Notes on a nanobody against a DUF1127 domain-containing protein

The target is a DUF1127 domain-containing protein from Sedimentitalea, and the binder is a nanobody.

Target sequence: MTHALTLPFEGLGLVHRLIAGFKAAQARRAAFNRAYAELQMLSDRELMEFGLHRSDLVDLARDQAEQA
Starting nanobody: QVQLVESGGGVVQAGGSLRLSCAASGSIRDAYLAAWYRQAPGNVRRLVAAISGGGRIINYEDSVRGRFTISRDNAENTVSLQMNSLKPEDTAIYYCNVLAYSDSSGRLTTSWGQGTQVTVSS

The two are predicted to dock like this:
Amino acid sequence: MTHALTLPFEGLGLVHRLIAGFKAAQARRAAFNRAYAELQMLSDRELMEFGLHRSDLVDLARDQAEQA
Amino acid sequence: QVQLVESGGGVVQAGGSLRLSCAASGSIRDAYLAAWYRQAPGNVRRLVAAISGGGRIINYEDSVRGRFTISRDNAENTVSLQMNSLKPEDTAIYYCNVLAYSDSSGRLTTSWGQGTQVTVSS
Repeated sequence: MTHALTLPFEGLGLVHRLIAGFKAAQARRAAFNRAYAELQMLSDRELMEFGLHRSDLVDLARDQAEQA
Repeated sequence: QVQLVESGGGVVQAGGSLRLSCAASGSIRDAYLAAWYRQAPGNVRRLVAAISGGGRIINYEDSVRGRFTISRDNAENTVSLQMNSLKPEDTAIYYCNVLAYSDSSGRLTTSWGQGTQVTVSS
């Protein structure tokens, strides 16, 4: 019932987890934006050489971002 | 710059298997795409298989789908191509390739290996 002993600690831990989650989401968004911008600089010819269509680039950028 | 060295090529009878390996001199974790290409005598180099940086997106040339499997191991800095049910028409020089950001050029660029010969006899 009472977590008063651990409330500041658990509250602090929750805040750290929320901040860590926000920073992770922000890092993934930044990685996506970078990857997408870099992929968009490829020409249609370069994309075709990899068997890619320009519509595939969102998925590639998302895949790269999920490694962040 | 990532340097790539292919290995695993050789001579094999039709119906046999080979596993090609591509060793990278640096981390391939930042490579957006890794791929195997092949070039048969008198023909242009063509894509065989490609795999995305995270491994979630994989594409194959129709003629190899179901027989070949591309994989990558970012911890070992390798890209592999398992080739099963080999046919004489699979005879070619196989090249490994990665697409990665180059600080010096400010854009994505490709790095190629030297190639490894695969010969499938009937």

Every structure and every verdict on binding below is the output of computer models, and nothing here has been measured in a laboratory.

The first mutant carries S to H at position 52 of the nanobody, counting straight along the chain. Its predicted affinity is much lower, so the starting design remains the incumbent. S52 lies in CDR2, where its side chain hydrogen-bonds to the target's D63. For H52 the model settles on no reliable placement, so that contact can no longer be counted on. A likely reason is size: histidine is far bulkier than serine.

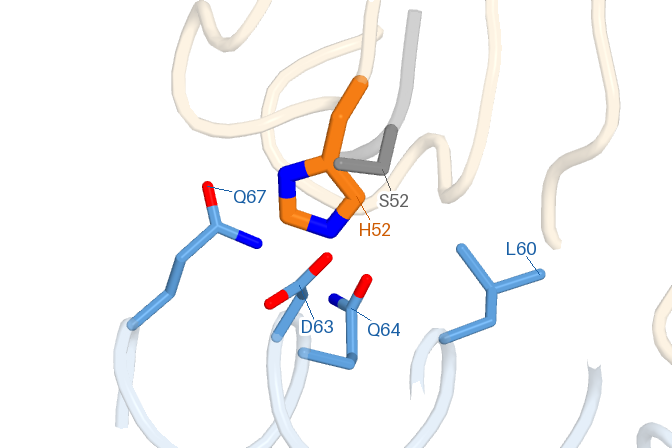
S to H at position 52, with the old side chain in gray, the new one in orange and target residues L60, D63, Q64 and Q67 in blue. Only one of the repeated predictions is pictured each time, with dashes for its possible hydrogen bonds; some don't hold up in repeat predictions, and the text doesn't count them.

Next comes L to M at position 99, in CDR3. Predicted affinity is essentially unchanged, and the incumbent stays. L99 packs against the target's F50; M99 keeps that contact and also reaches the target's L42, while the backbone of the binder's G53 gains a hydrogen bond to the target's Q67. Leucine and methionine are both nonpolar and similar in size, which probably explains why the swap matters so little.

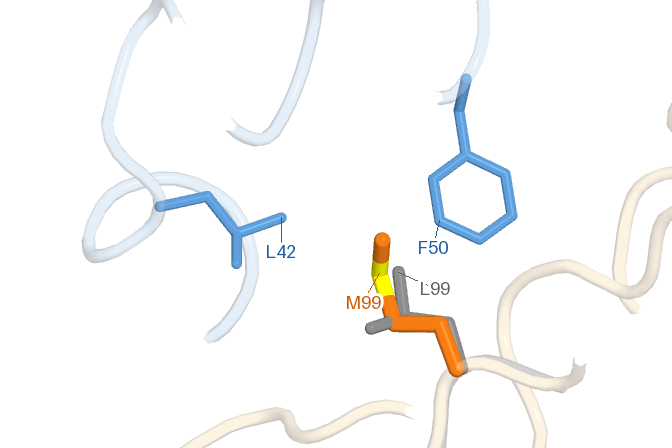
L to M at position 99, shown with target residues L42 and F50.

The following mutant has Y to G at position 32, in CDR1. Predicted affinity is lower, and the incumbent is kept. Y32 packs against A35, E38, L39 and Q64 of the target and hydrogen-bonds to E38. Glycine has no side chain to do either job, and its own position is poorly defined in the model. The loss of the aromatic ring and its hydroxyl group is the probable cause.

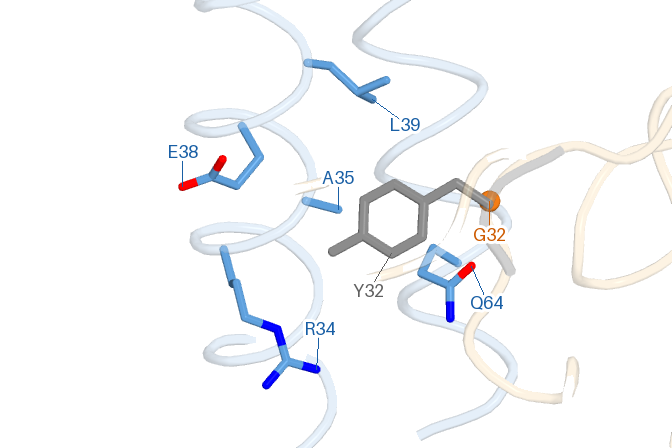
Y to G at position 32, shown with target residues R34, A35, E38, L39 and Q64.

Three mutations now arrive together: G to L at position 54 in CDR2, and L to F at 99 and L to I at 108, both in CDR3. Predicted affinity is lower, and none of the three is carried forward. L54 keeps the backbone hydrogen bond to the target's D63 and adds packing on D63, E66 and Q67. F99 still packs on F50 and adds L39 and L42. I108, however, has no lasting contact, where L108 packs on the target's E38, L39 and L42. Elsewhere, the binder's R56 loses its backbone hydrogen bond to D63 and its packing there, and T110 loses F50. The mutant doesn't show which mutation is responsible.

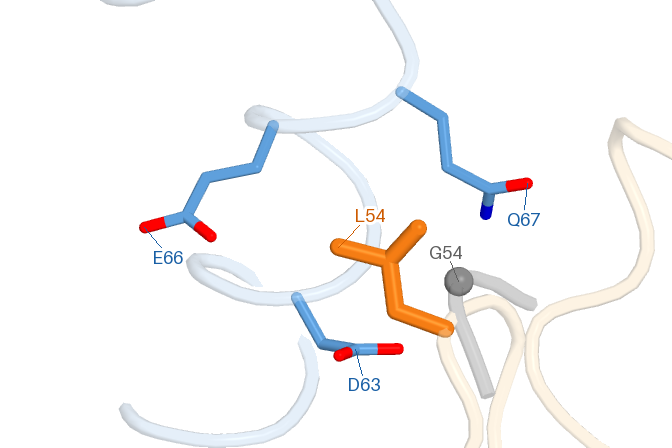
G to L at position 54, from the triple mutant, shown with target residues D63, E66 and Q67.

Position 108 returns with a different residue, L to Y, on its own. Predicted affinity is about the same, so the incumbent stands. Y108 packs only on the target's L42, giving up E38 and L39. The binder's L47 also loses its packing on F50, and N59 loses its hydrogen bond to the backbone of G51. With that many contacts gone, a drop might be expected; the contacts don't explain why none is predicted.

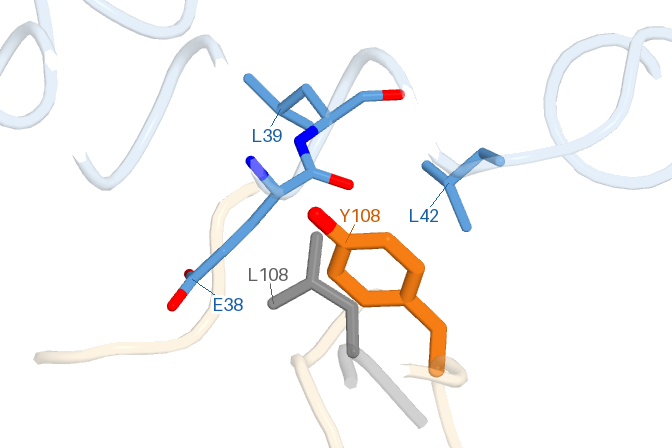
L to Y at position 108, shown with target residues E38, L39 and L42.

The next mutation is R to K at position 56, in CDR2. Predicted affinity is higher, and K56 becomes part of the new incumbent. R56 forms salt bridges with the target's D63 and E66, packs on both, and hydrogen-bonds to D63 through its backbone. K56 keeps the backbone bond, the packing on D63 and the salt bridge with E66. The backbone of G53 also gains a hydrogen bond to Q67. Lysine keeps the positive charge that suits this acidic patch, though why it should beat arginine isn't clear from the contacts.

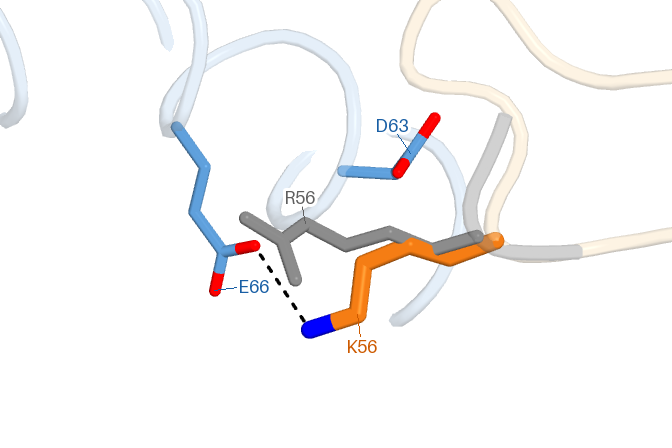
R to K at position 56, shown with target residues D63 and E66.

From this incumbent, G to N at position 55, also in CDR2, is the next mutation. Predicted affinity is lower, and G55 is retained. The residue makes only marginal contact with the target's D63, before and after. The changes are in its neighbors: G53 loses its backbone hydrogen bonds to D63 and Q67, and R29 loses its own to Q64. Perhaps the added side chain disturbs a loop that relies on its glycines.

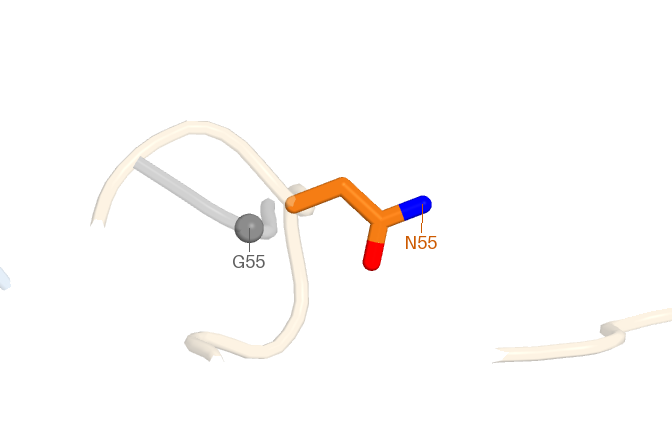
G to N at position 55, where no target residue is close enough to be drawn.

L to I at position 108 now appears by itself. Predicted affinity is lower, and L108 stays. I108 still packs on the target's E38 and L42 but loses L39. The two side chains are equally greasy and equal in size, so the difference presumably lies in their shape. This also makes I108 a plausible contributor to the weak showing of the earlier triple mutant, without clearing its two companions.

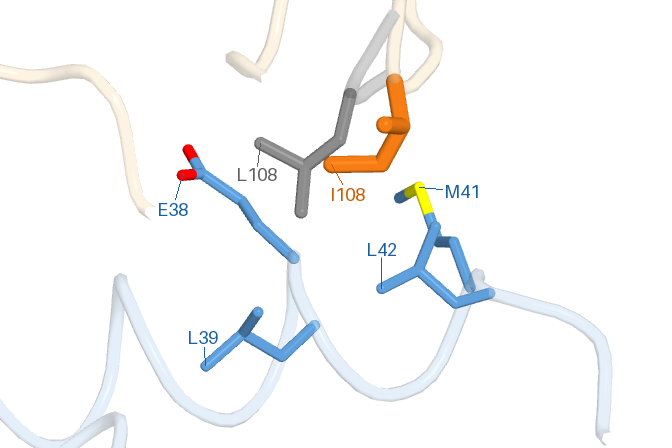
L to I at position 108, shown with target residues E38, L39, M41 and L42.

At position 99 the mutation is now L to R. Predicted affinity is much lower, and the incumbent is unchanged. On paper R99 looks busy: it packs on the target's L42 and F50 and forms a salt bridge with E46, and the binder's Y101 gains packing on R34. But the binder's R107 loses its own salt bridge with E46, and Y32 loses both its hydrogen bond to E38 and its packing there. A likely reason is that a charged side chain suits the greasy surface around F50 poorly.

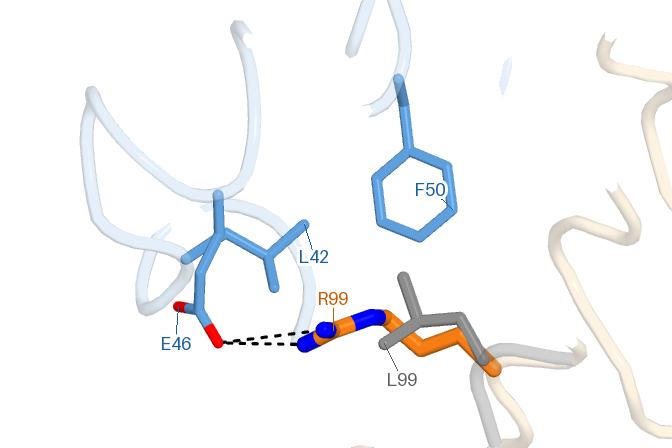
L to R at position 99, shown with target residues L42, E46 and F50.

Position 52 comes up again, this time as S to Q. Predicted affinity is lower, and S52 is kept. Q52 packs on the target's L60 and D63 but no longer hydrogen-bonds to D63. Nearby, R29 loses its backbone bond to Q64, Y32 its packing on E38, and L33 its packing on L52. Glutamine is polar, as serine is, so its greater length is the likelier problem.

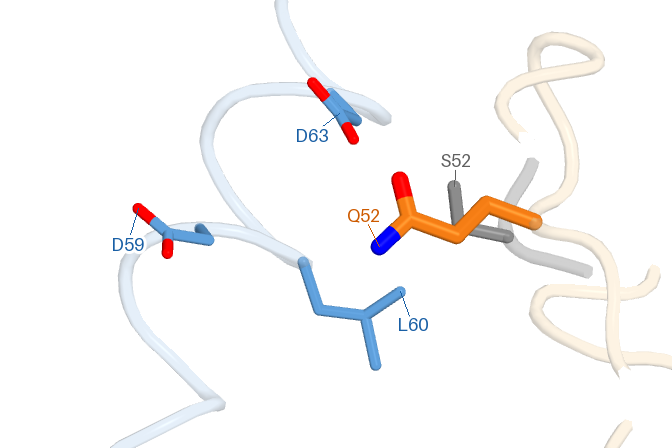
S to Q at position 52, shown with target residues D59, L60 and D63.

In the next mutant, G to N at position 54, predicted affinity is lower, and G54 remains. N54 gains plenty at its own site: it keeps the backbone hydrogen bond to the target's D63, adds side-chain hydrogen bonds to that residue, and packs on D63 and Q67. Yet the binder's R29, Y32 and L33 lose the same contacts with Q64, E38 and L52 as in the previous mutant. The local gain may cost more than it brings, because a side chain now sits where glycine has none.

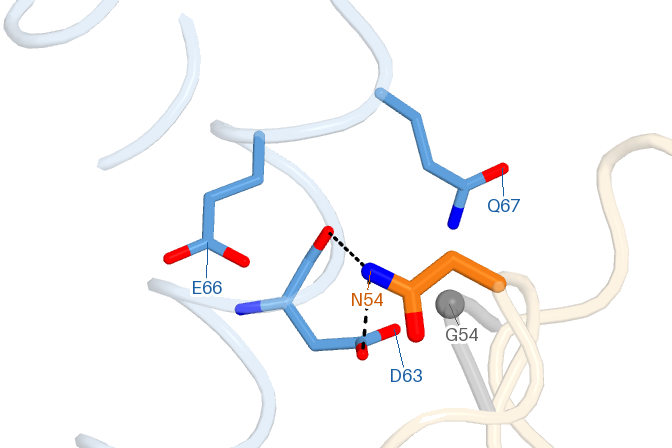
G to N at position 54, shown with target residues D63, E66 and Q67.

A second triple mutant combines R to L at 29, L to F at 33 and K to Y at 56. Predicted affinity is much lower, and the incumbent holds. Beforehand, R29 hydrogen-bonds through its backbone to the target's Q64, L33 packs on F50, L52 and L60, and K56 holds its salt bridge with E66. Afterwards, none of the three new residues has a dependable modelled position. Y56 does remove the positive charge facing E66, which could well hurt, but the mutations can't be separated here.

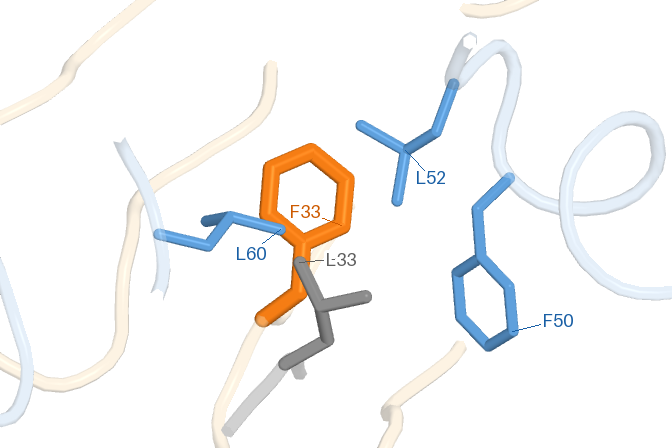
L to F at position 33, from the triple mutant, shown with target residues F50, L52 and L60.

T to I at position 110, near the end of CDR3, gives lower predicted affinity, and T110 stays. I110 packs on the target's F50 just as T110 does, so the greasier side chain adds no new partner. Losses appear elsewhere in the binder: Y32 from E38, K56 from its packing on D63, and N74 from its hydrogen bond to Q67. The contacts don't show how one change leads to the others.

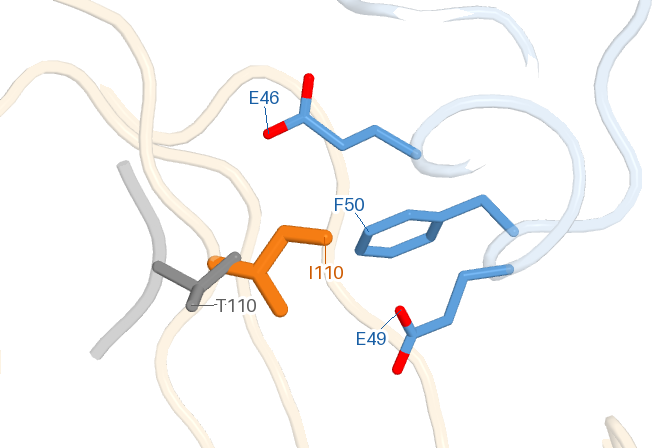
T to I at position 110, shown with target residues E46, E49 and F50.

Position 52 now changes from S to F. Predicted affinity is much lower, and the incumbent is untouched. The model gives F52 no trustworthy placement, and the serine's hydrogen bond to the target's D63 has no replacement, since phenylalanine's side chain can't form one of that kind. As with histidine and glutamine, the newcomer is also much larger than serine.

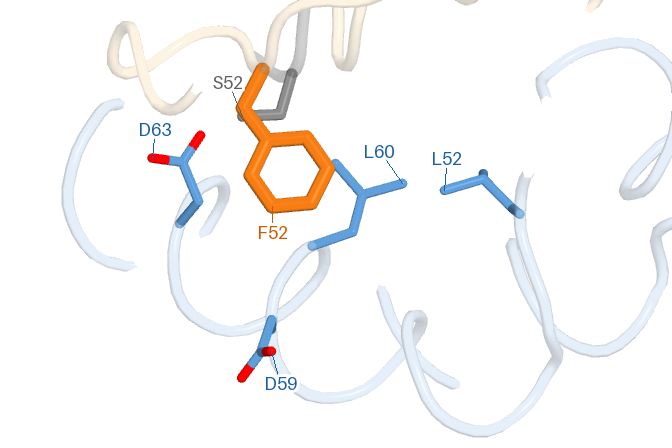
S to F at position 52, shown with target residues L52, D59, L60 and D63.

Y to D at position 32 follows. Predicted affinity is much lower, and Y32 stays. The tyrosine's packing on A35, E38, L39 and Q64 can't be relied on any more, nor can its hydrogen bond to E38, and D32 has no well-defined position. Aspartate lacks the ring, as glycine does, and it also brings a negative charge toward the target's E38, so repulsion probably adds to the loss.

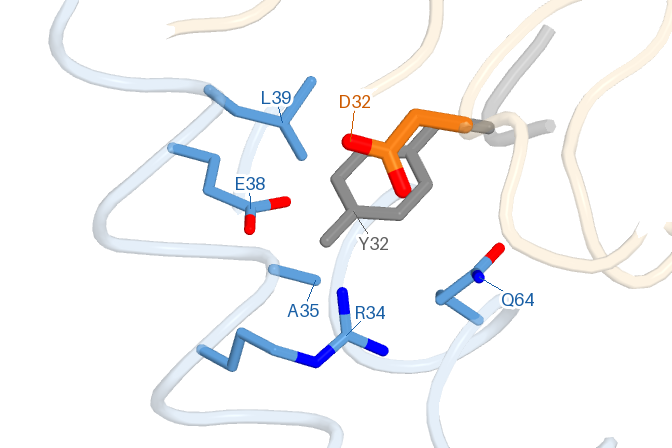
Y to D at position 32, shown with target residues R34, A35, E38, L39 and Q64.

R to L at position 29 is now made alone. Predicted affinity is lower, and R29 is kept. L29 loses the backbone hydrogen bond to the target's Q64 and has no lasting contact of its own. The binder's G53 and N74 also lose their hydrogen bonds to Q67. Leucine's greasy side chain finds no partner here, which may be part of the problem. L29 could therefore have contributed to the drop in the second triple mutant.

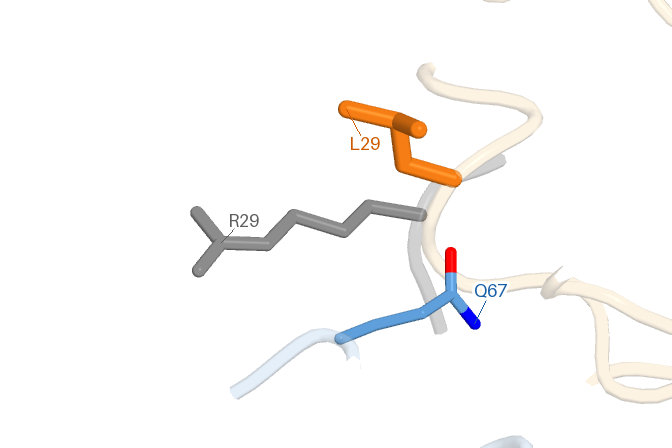
R to L at position 29, shown with target residue Q67.

With G to R at position 55, predicted affinity is lower once more, and G55 stays. R55 grazes the target's D63 much as glycine does, so the added positive charge earns no salt bridge. R29, Y32 and L33 again lose their contacts with Q64, E38 and L52. Asparagine and arginine differ in charge, but both add bulk, and bulk is the simplest shared explanation.

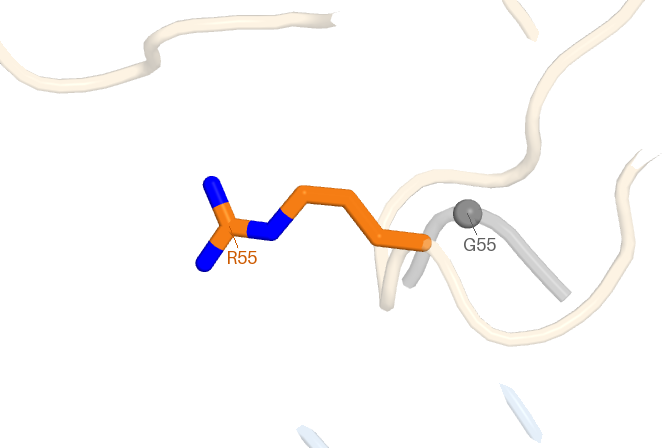
G to R at position 55, where no target residue is close enough to be drawn.

S to D at position 102, in CDR3, is a mutation away from direct contact. Predicted affinity is higher, and D102 joins K56 in the new incumbent. Neither S102 nor D102 has a steady contact with the target. The gains are in other binder residues: N59 hydrogen-bonds to the backbone of F50, and Y101 packs on M41. The effect may be indirect, but the contacts don't show how it arises.

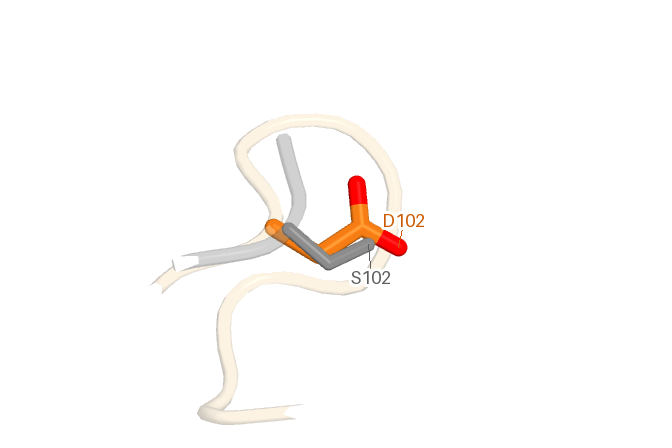
S to D at position 102, where no target residue is close enough to be drawn.

Another triple mutant has R to A at 29, S to L at 105 and L to N at 108. Predicted affinity is higher, and all three mutations are carried forward. A29 keeps the backbone hydrogen bond to the target's Q64 but loses the arginine side chain's bond to the backbone of Q67. L105, like S105, has no steady contact. N108 gives up packing on E38 and L39, keeps L42, and gains a side-chain hydrogen bond to the backbone of E38. One feature looks unfavorable: the binder's D103 now sits near E38, which has the same charge. The polar side chain of N108 may help, but no single mutation can be given the credit.

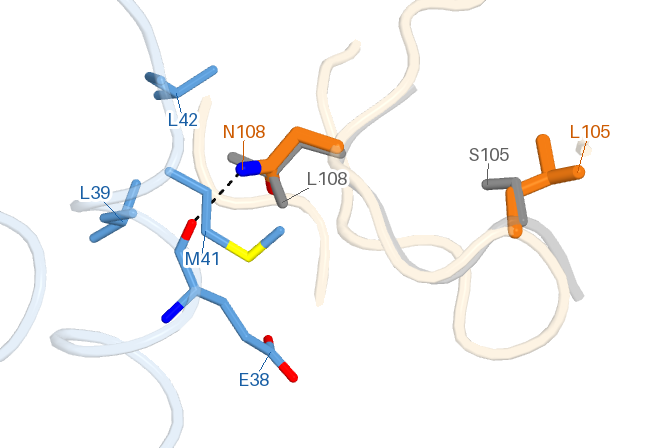
L to N at position 108 and S to L at position 105, shown with target residues E38, L39, M41 and L42.

This mutant is the best design of all. It differs from the start by R29A, R56K, S102D, S105L and L108N, and its predicted affinity is much higher than the starting nanobody's.

Best nanobody: QVQLVESGGGVVQAGGSLRLSCAASGSIADAYLAAWYRQAPGNVRRLVAAISGGGKIINYEDSVRGRFTISRDNAENTVSLQMNSLKPEDTAIYYCNVLAYDDSLGRNTTSWGQGTQVTVSS

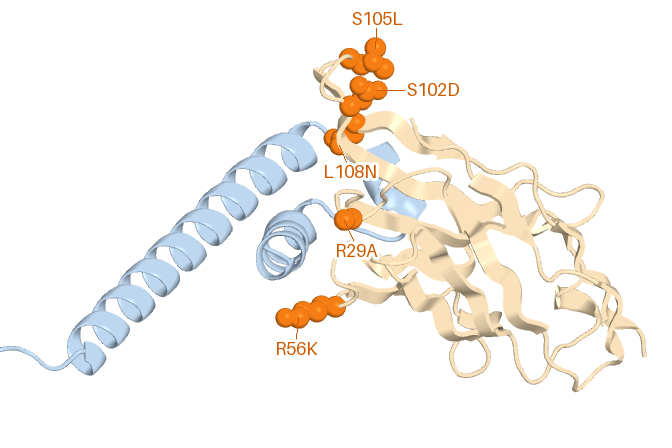
The whole final complex, with the target in pale blue, the binder in pale orange and the side chains that differ from the start as orange spheres.

What does this target want from a binder? Around its A35, E38, L39 and Q64, the predictions favor an aromatic side chain with a hydroxyl group. Y32 fills that role, and both glycine and aspartate do worse there. A negative charge facing E38 looks especially risky.

Around F50 and L42, they favor a nonpolar side chain. At position 99, leucine and methionine are about equal and arginine is much worse; phenylalanine appears only in a losing combination, so it remains undecided. T110 also touches F50 in the starting design, and isoleucine is no improvement there.

The acidic stretch with D63 and E66 calls for a positive charge at position 56, with lysine predicted to beat arginine. Tyrosine there is seen only in a poor triple mutant. Beside it, the predictions favor a small, polar S52 that hydrogen-bonds to D63: histidine, glutamine and phenylalanine all do worse. They also favor leaving the glycines at 54 and 55 alone. Every replacement seen there comes with lower predicted affinity, though leucine at 54 was never separated from its companions. Extra contacts at position 54 don't rescue it.

Positions 29 and 108 need more caution. At 29, leucine is unfavorable, while alanine is tolerated within a winning combination and keeps the backbone bond to Q64. At 108, isoleucine is worse, tyrosine is neutral and asparagine appears in the best design, so no simple rule about greasiness or size fits. Finally, D102 shows that a residue without direct contact can still matter to the prediction, and N54 and R99 show that new contacts alone don't guarantee a better binder.